A histidine sat in the middle of the site on this target, a DUF3145 domain-containing protein from Actinomycetes. It projected from a helix, a polar ring among mostly nonpolar neighbours, and a 72-residue minibinder covered the area with its first and third helices. All structures and binding outcomes described here were predicted by computation, and none was measured in an experiment.

Target sequence: MTARGVFYVHSAPPALSPHIEWAAAGVLGVPVSLEWADQPAAPGTLRAELHWEGRPGTAAGITSALRNWKLVRFEATEDPTPGTDGVRFSFTPSLGVFTGVIGANGDIMVPEDRLRAVMANAAVGKTSLESELDRLLGTPWDNELEPFRRAGDGAPVRWLHAAV

Starting binder sequence: SEEEADLRLQAEIREAIVDYFFDSVEEGRIDYRRVERIKRRIRRVRDPEAREEILRWLEGNLEWLEEDIRRR

The predicted pose of the binder on its target:
């Protein structure tokens, strides 16, 4: 069974371009050459977008390879398939990795246990329910990444609302 | 085999360059002795095209680091 997804580099210093390609190639098992373009949202950095087809778990592998790279902003998605939910990973240096399960309709799916934990913590803790729910939905990552998604070619990348 | 050993050496060197890059950014300085050790390892790569490619990676990383640190 094959999976499909997208690897977005939203910003990276040019010095890391060969390293990012090498890391992606190691996960995909084939050579990777990205089409790098200037990222206007962070002058001096580059962006790229790779649409891939490969083994299930590729998005997680790419994320694992890059998750400690403090100078990179990236996302990795893997489309849902029959019987298997999709996934979205979003990374920024300030927030780290967000992981969202993507249902067949493109919605972020929140596990019941996570939702119950958020409700319990809000009831007894110092956190707001709204803030905790926003984090489960990836809103802080979306807020940081949206300017980068919109820059470049002028076509914004809307992960949660992309057409299927 | 000798080809497998060479590919392993290449991968180890590439990992070493990544580690050196992020260490240098975090520390705000360049350890040129470490650069020379990496260059010595690069010279042991048997594949001449890979050797030149990896050297270009290291040199590009070094140029970027020098500029980044100068701006601090």
């Amino acid at each position: 069974m094959t999976a499909r997804g997208v690897f977005y580099v939203h910003s990276a210093p040019p010095a890391l371009s060969p390293h990012i390609e090498w890391a992606a190639a190691g996960v995909l098992g084939v050579p990777v050459s990205l089409e790098w373009a200037d990222q206007p949202a962070a002058p001096g950095t580059l962006r790229a977008e790779l649409h891939w087809e490969g083994r299930p778990g590729t998005a997680a592998g790419i994320t694992s390879a890059l998750r400690n790279w403090k100078l990179v902003r990236f996302e990795a998605t893997e489309d849902p398939t029959p019987g298997t939910d999709g996934v979205r990973f979003s990374f920024t240096p300030s927030l780290g990795v967000f992981t969202g399960v993507i249902g067949a309709n493109g919605d972020i799916m929140v596990p019941e246990d996570r939702l119950r934990a958020v409700m319990a913590n809000a009831a007894v803790g110092k956190t707001s329910l709204e803030s905790e729910l926003d984090r489960l939905l990836g809103t802080p990552w979306d807020n940081e990444l949206e300017p980068f998604r919109r820059a470049g070619d002028g076509a914004p990348v809307r992960w949660l609302h992309a057409a299927v | 085999s000798e080809e497998e050993a060479d590919l392993r050496l290449q991968a180890e060197i590439r990992e070493a360059i990544v580690d050196y890059f992020f260490d240098s950014v975090e520390e705000g300085r360049i350890d040129y002795r470490r650069v020379e050790r990496i260059k010595r390892r690069i010279r042991r790569v048997r594949d001449p095209e890979a050797r030149e490619e990896i050297l270009r990676w290291l040199e590009g990383n070094l140029e970027w680091l020098e500029e980044d640190i100068r701006r601090r």

The first variant carried Phe22Ser, in helix 1 of the binder, where the phenylalanine had rested against target Leu16, Trp69 and Leu71. It underperformed the starting design in silico by a wide margin, and no reliable bound arrangement emerged. A small, polar serine probably could not cover this hydrophobic patch.

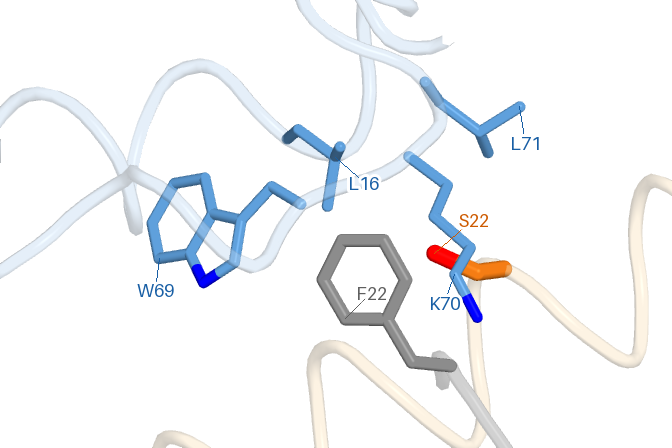
Phe22Ser is shown with the old side chain in gray, the new one in orange, and target Leu16, Trp69, Lys70 and Leu71 in blue. Throughout, dashed lines are the polar contacts of just the one model drawn; a bond that most other predictions lack is treated as absent in the text.

Ala11Ile enlarged a helix 1 residue that only grazed target Trp22. The variant performed about level with the start, which remained the working design. Isoleucine also just brushed the ring, suggesting that this position lay too far out for extra bulk to matter.

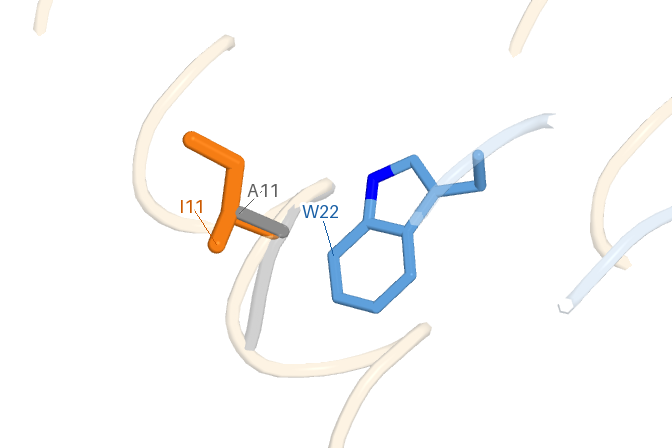
Ala11Ile is shown beside target Trp22.

Phe21Ile replaced a helix 1 ring that lay against target Ala15, Leu16 and Leu71. In silico, this swap badly underperformed the working design. The binder could not be placed with confidence, perhaps because isoleucine, though hydrophobic, branches close to the backbone and lacks the reach of phenylalanine.

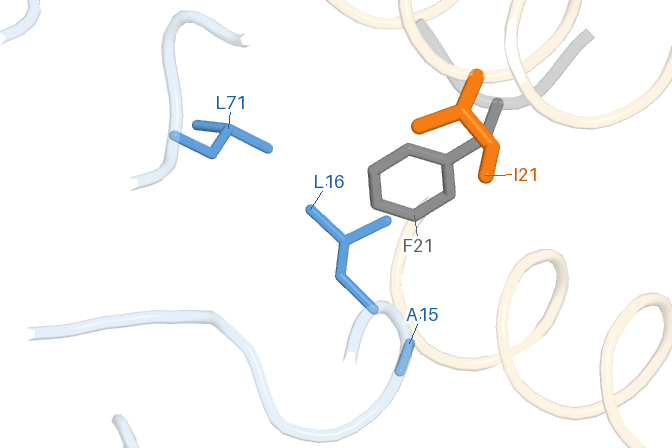
Phe21Ile appears with target Ala15, Leu16 and Leu71.

Val18Leu lengthened a helix 1 side chain that touched target His19 and Trp69. The variant greatly outperformed the start in silico and became the working design. Leucine met the same partners, so the gain plausibly came from a closer fit against their rings, helped by leucine's greater preference for a helix.

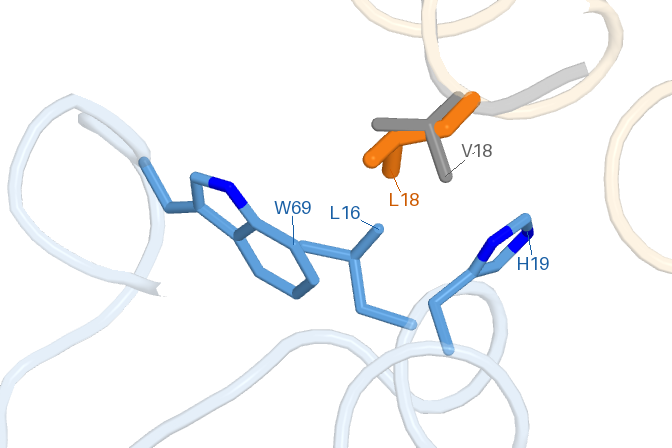
Val18Leu is drawn among target Leu16, His19 and Trp69.

In helix 3, Trp57Gly removed a side chain that had spanned target Pro18, His19 and Trp22. It underperformed the working design in silico and was set aside. Glycine made only glancing contact with Pro18, while binder Glu53 and Ile54 came to rest on target Trp22. Having no side chain, glycine may have left Pro18 poorly covered and made the helix too flexible.

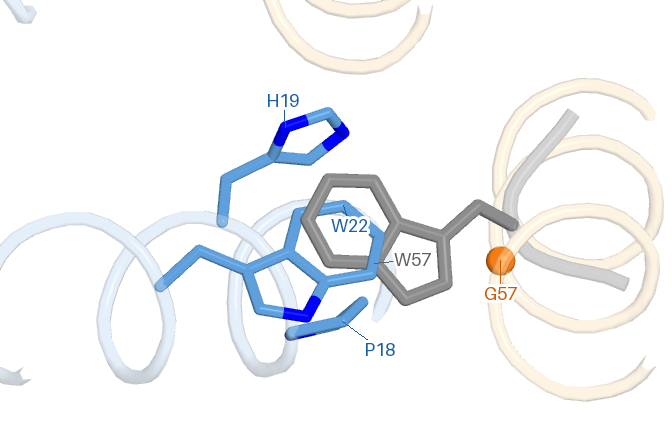
Trp57Gly is shown opposite target Pro18, His19 and Trp22.

Leu18Ala shortened the binder residue lying against target His19 and Trp69. This variant underperformed severely in silico and gave no dependable model of the complex. Alanine, valine and leucine thus ranked in order of increasing size, as would be expected if there were a hydrophobic space to fill.

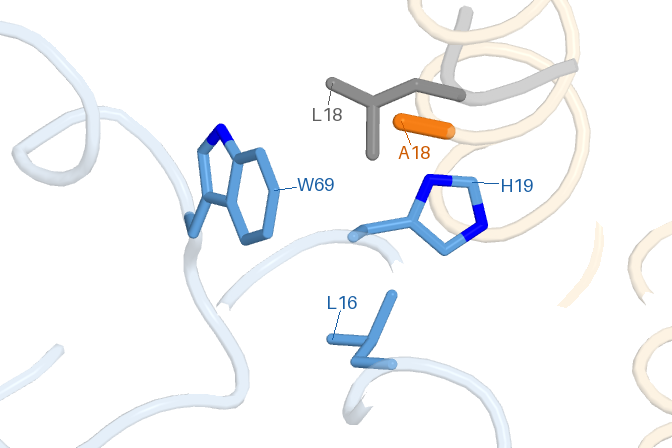
Leu18Ala appears with target Leu16, His19 and Trp69.

Asn61Phe changed a helix 3 residue that, in the working design, formed a hydrogen bond to target His19. The swap underperformed in silico by a large margin, leaving the binder's placement uncertain. Phenylalanine cannot make that bond, and its ring may also have crowded the target helix.

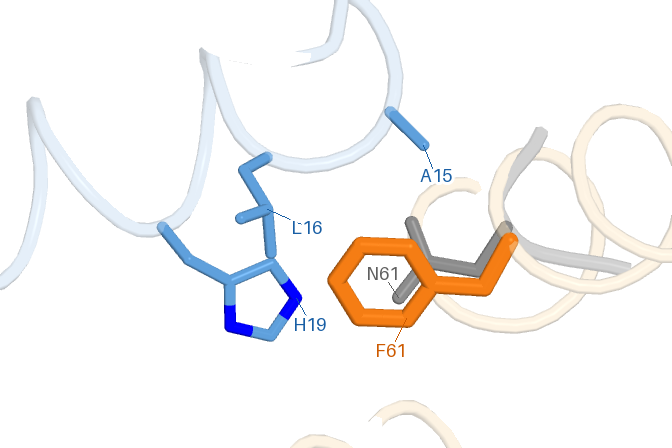
Asn61Phe is drawn near target Ala15, Leu16 and His19.

Phe22Ile put a branched aliphatic side chain where the binder's ring had met target Leu16, Trp69 and Leu71. In silico it heavily underperformed the working design. No convincing complex was predicted, which suggested that this patch needed the breadth or flatness of a ring as well as hydrophobicity.

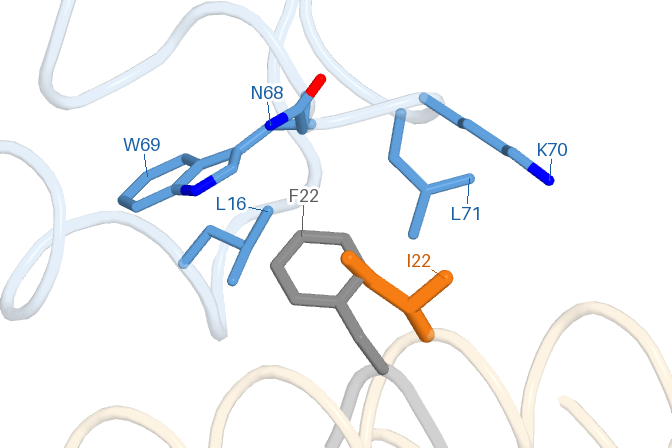
Phe22Ile is shown with target Leu16, Asn68, Trp69, Lys70 and Leu71.

Glu15Gln removed a negative charge from helix 1. The glutamate had touched target Trp22 in the starting design but had no persistent partner in the working design. The variant outperformed that design in silico, and the swap was carried forward alongside Val18Leu. Glutamine made no lasting contact either, so the contacts did not explain the gain.

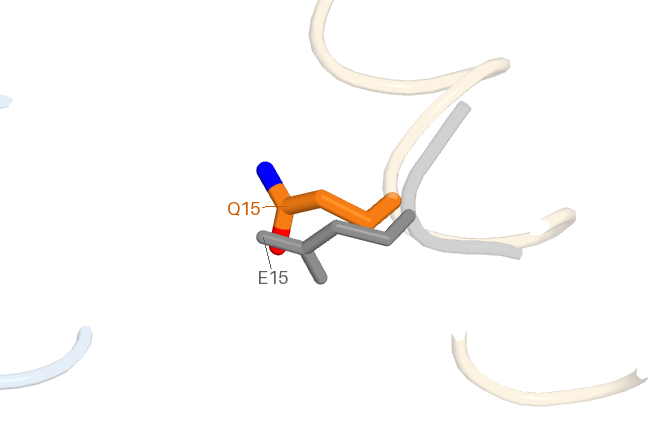
Glu15Gln is shown with no target residue close enough to be drawn.

Phe21Leu exchanged the binder ring that contacted target Ala15, Leu16 and Leu71 for a smaller hydrophobic group. It underperformed the working design in silico. Leucine held on to Ala15 and Leu16 but lost Leu71. Unlike isoleucine, tried in an earlier background, it preserved a defined interface, yet it seemed too short to bridge the target's helix and loop.

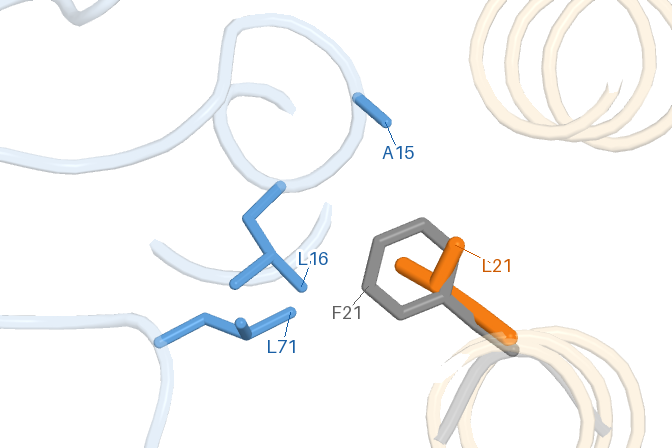
Phe21Leu appears beside target Ala15, Leu16 and Leu71.

Arg14Tyr altered a helix 1 residue that lay against target Trp22. The result was a steep underperformance in silico, with no trustworthy binding geometry. Arginine can lay its flexible chain and positive charge over a tryptophan ring, an arrangement that a stiffer, neutral tyrosine probably could not reproduce.

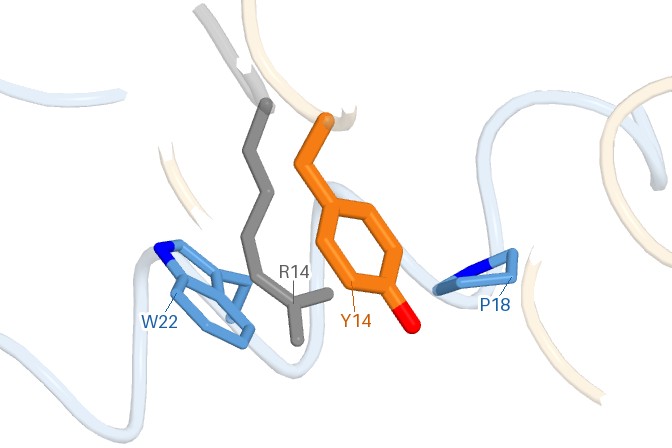
Arg14Tyr is drawn with target Pro18 and Trp22.

Asn61His replaced the binder asparagine, which at this stage hydrogen-bonded to both target His19 and the backbone of target Ala15. The variant greatly underperformed the working design in silico, and its position on the target was unresolved. Histidine can form hydrogen bonds, so its result, together with that of phenylalanine, pointed to a need for the size and geometry of the small amide.

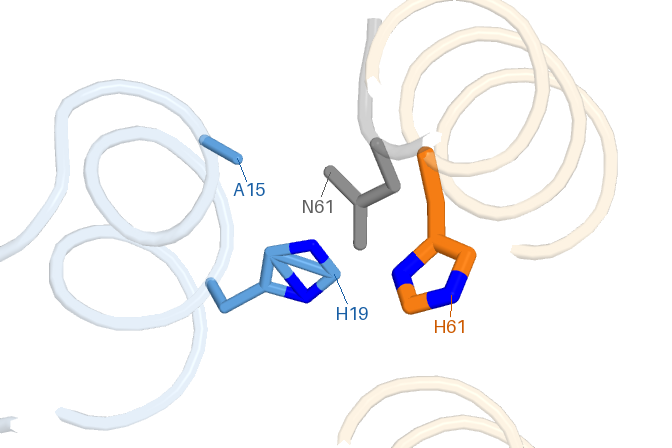
Asn61His is shown next to target Ala15 and His19.

Trp57Ala left a methyl group where the binder's indole had covered target Pro18, His19 and Trp22. This swap outperformed the working design in silico and joined Glu15Gln/Val18Leu. Alanine kept contact with Pro18 and Trp22, though not His19, and binder Glu53 and Ile54 settled against Trp22. Binder Asn61 traded its hydrogen bond to the target Ala15 backbone for packing against that residue.

Removing the indole may have let helix 3 sit closer to the target. Glycine had brought in the same contacts from Glu53 and Ile54, however, so those alone did not account for the gain. The likely difference was that alanine made room while still supporting the helix and covering Pro18.

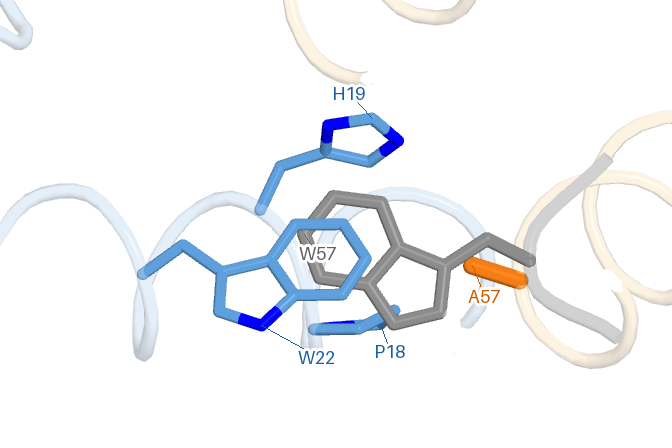
Trp57Ala appears opposite target Pro18, His19 and Trp22.

Gly60Leu added a side chain at a helix 3 position that scarcely reached target Ala15. It roughly matched the working design in silico and was not kept. Leucine pressed against target Pro14 and Ala15, but binder Asn61 lost its own packing on Ala15, so gain and loss may have cancelled.

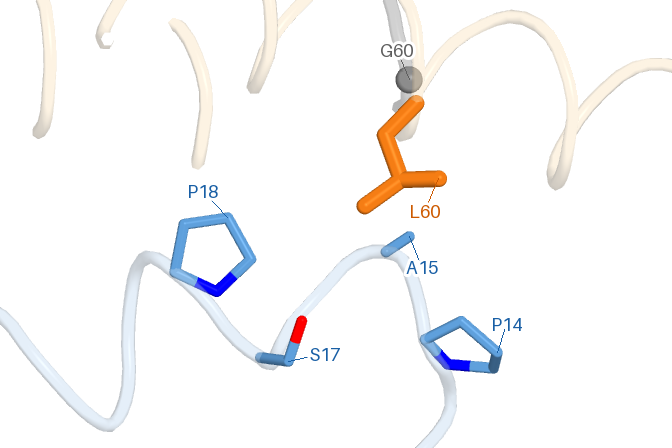
Gly60Leu is drawn with target Pro14, Ala15, Ser17 and Pro18.

Phe22Val placed a short, branched residue at the binder position that touched target Leu16, Trp69 and Leu71. By a wide margin, it underperformed in silico. Valine found no stable contact with the target and, like serine and isoleucine, apparently could not fill the space the ring had occupied.

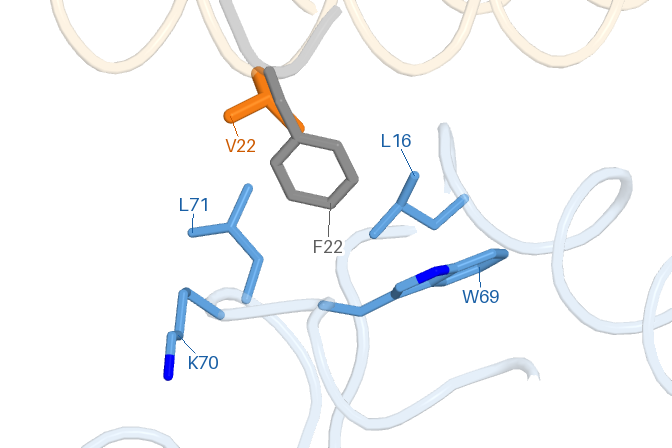
Phe22Val is shown with target Leu16, Trp69, Lys70 and Leu71.

Ile54Leu moved the branch point of a helix 3 side chain resting on target Trp22. Performance in silico was essentially unchanged, and isoleucine stayed. Leucine contacted the same ring, suggesting that either shape served here.

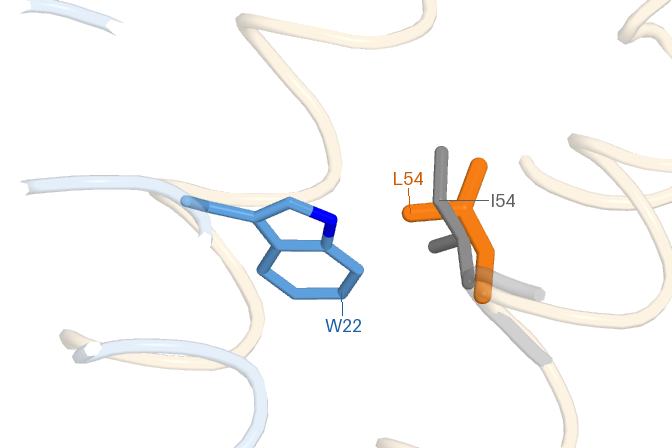
Ile54Leu appears beside target Trp22.

Glu53Asn shortened and neutralized another helix 3 residue that leaned on target Trp22. The variant ran about even with the working design in silico and was not adopted. Asparagine only skimmed the ring, so the glutamate's contact probably contributed little.

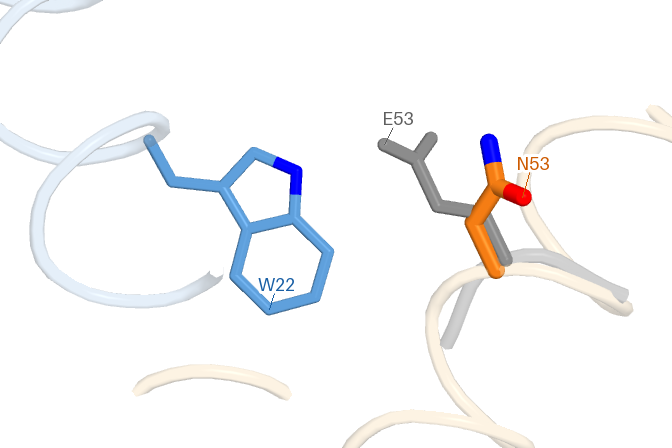
Glu53Asn is drawn next to target Trp22.

The best design overall was Glu15Gln/Val18Leu/Trp57Ala. It far outperformed the start in silico, and its interface was predicted with confidence.

Final binder sequence: SEEEADLRLQAEIRQAILDYFFDSVEEGRIDYRRVERIKRRIRRVRDPEAREEILRALEGNLEWLEEDIRRR

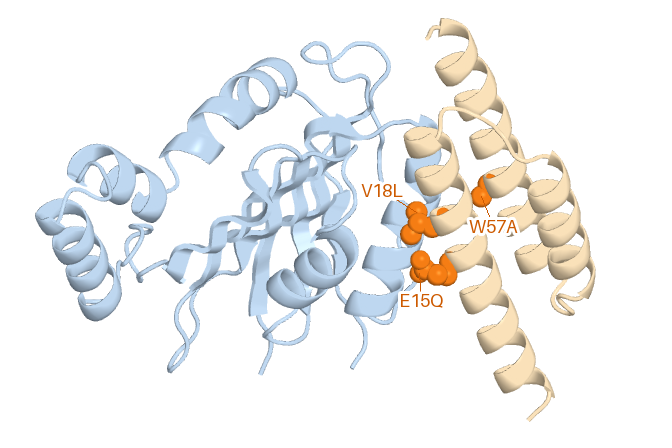
The whole final complex is shown with the target in pale blue, the binder in pale orange, and the side chains that differ from the start as orange spheres.

Against this target, the predictions favored a binder whose first helix supplied large, well-fitted side chains. Phenylalanine was preferred at binder position 21, bridging target Ala15, Leu16 and Leu71, and at position 22, covering target Leu16, Trp69 and Leu71. Leucine did best at position 18, against target His19 and Trp69, and arginine was preferred to tyrosine at position 14, against target Trp22. Glutamine was favored over glutamate at position 15, for reasons the contacts did not reveal.

On the third helix, the predictions favored compact residues facing the target helix: alanine at binder position 57, against target Pro18 and Trp22, and asparagine at 61, hydrogen-bonded to target His19. Binder positions 11, 53, 54 and 60 tolerated the swaps tried, while binder Ile17, Val25 and Trp64 made contacts that were never tested. For predicted binding, the changes to avoid were smaller, nonaromatic side chains at 21 or 22, a shorter one at 18, tyrosine at 14, glycine or a bulky tryptophan at 57, and a ring in place of the amide at 61.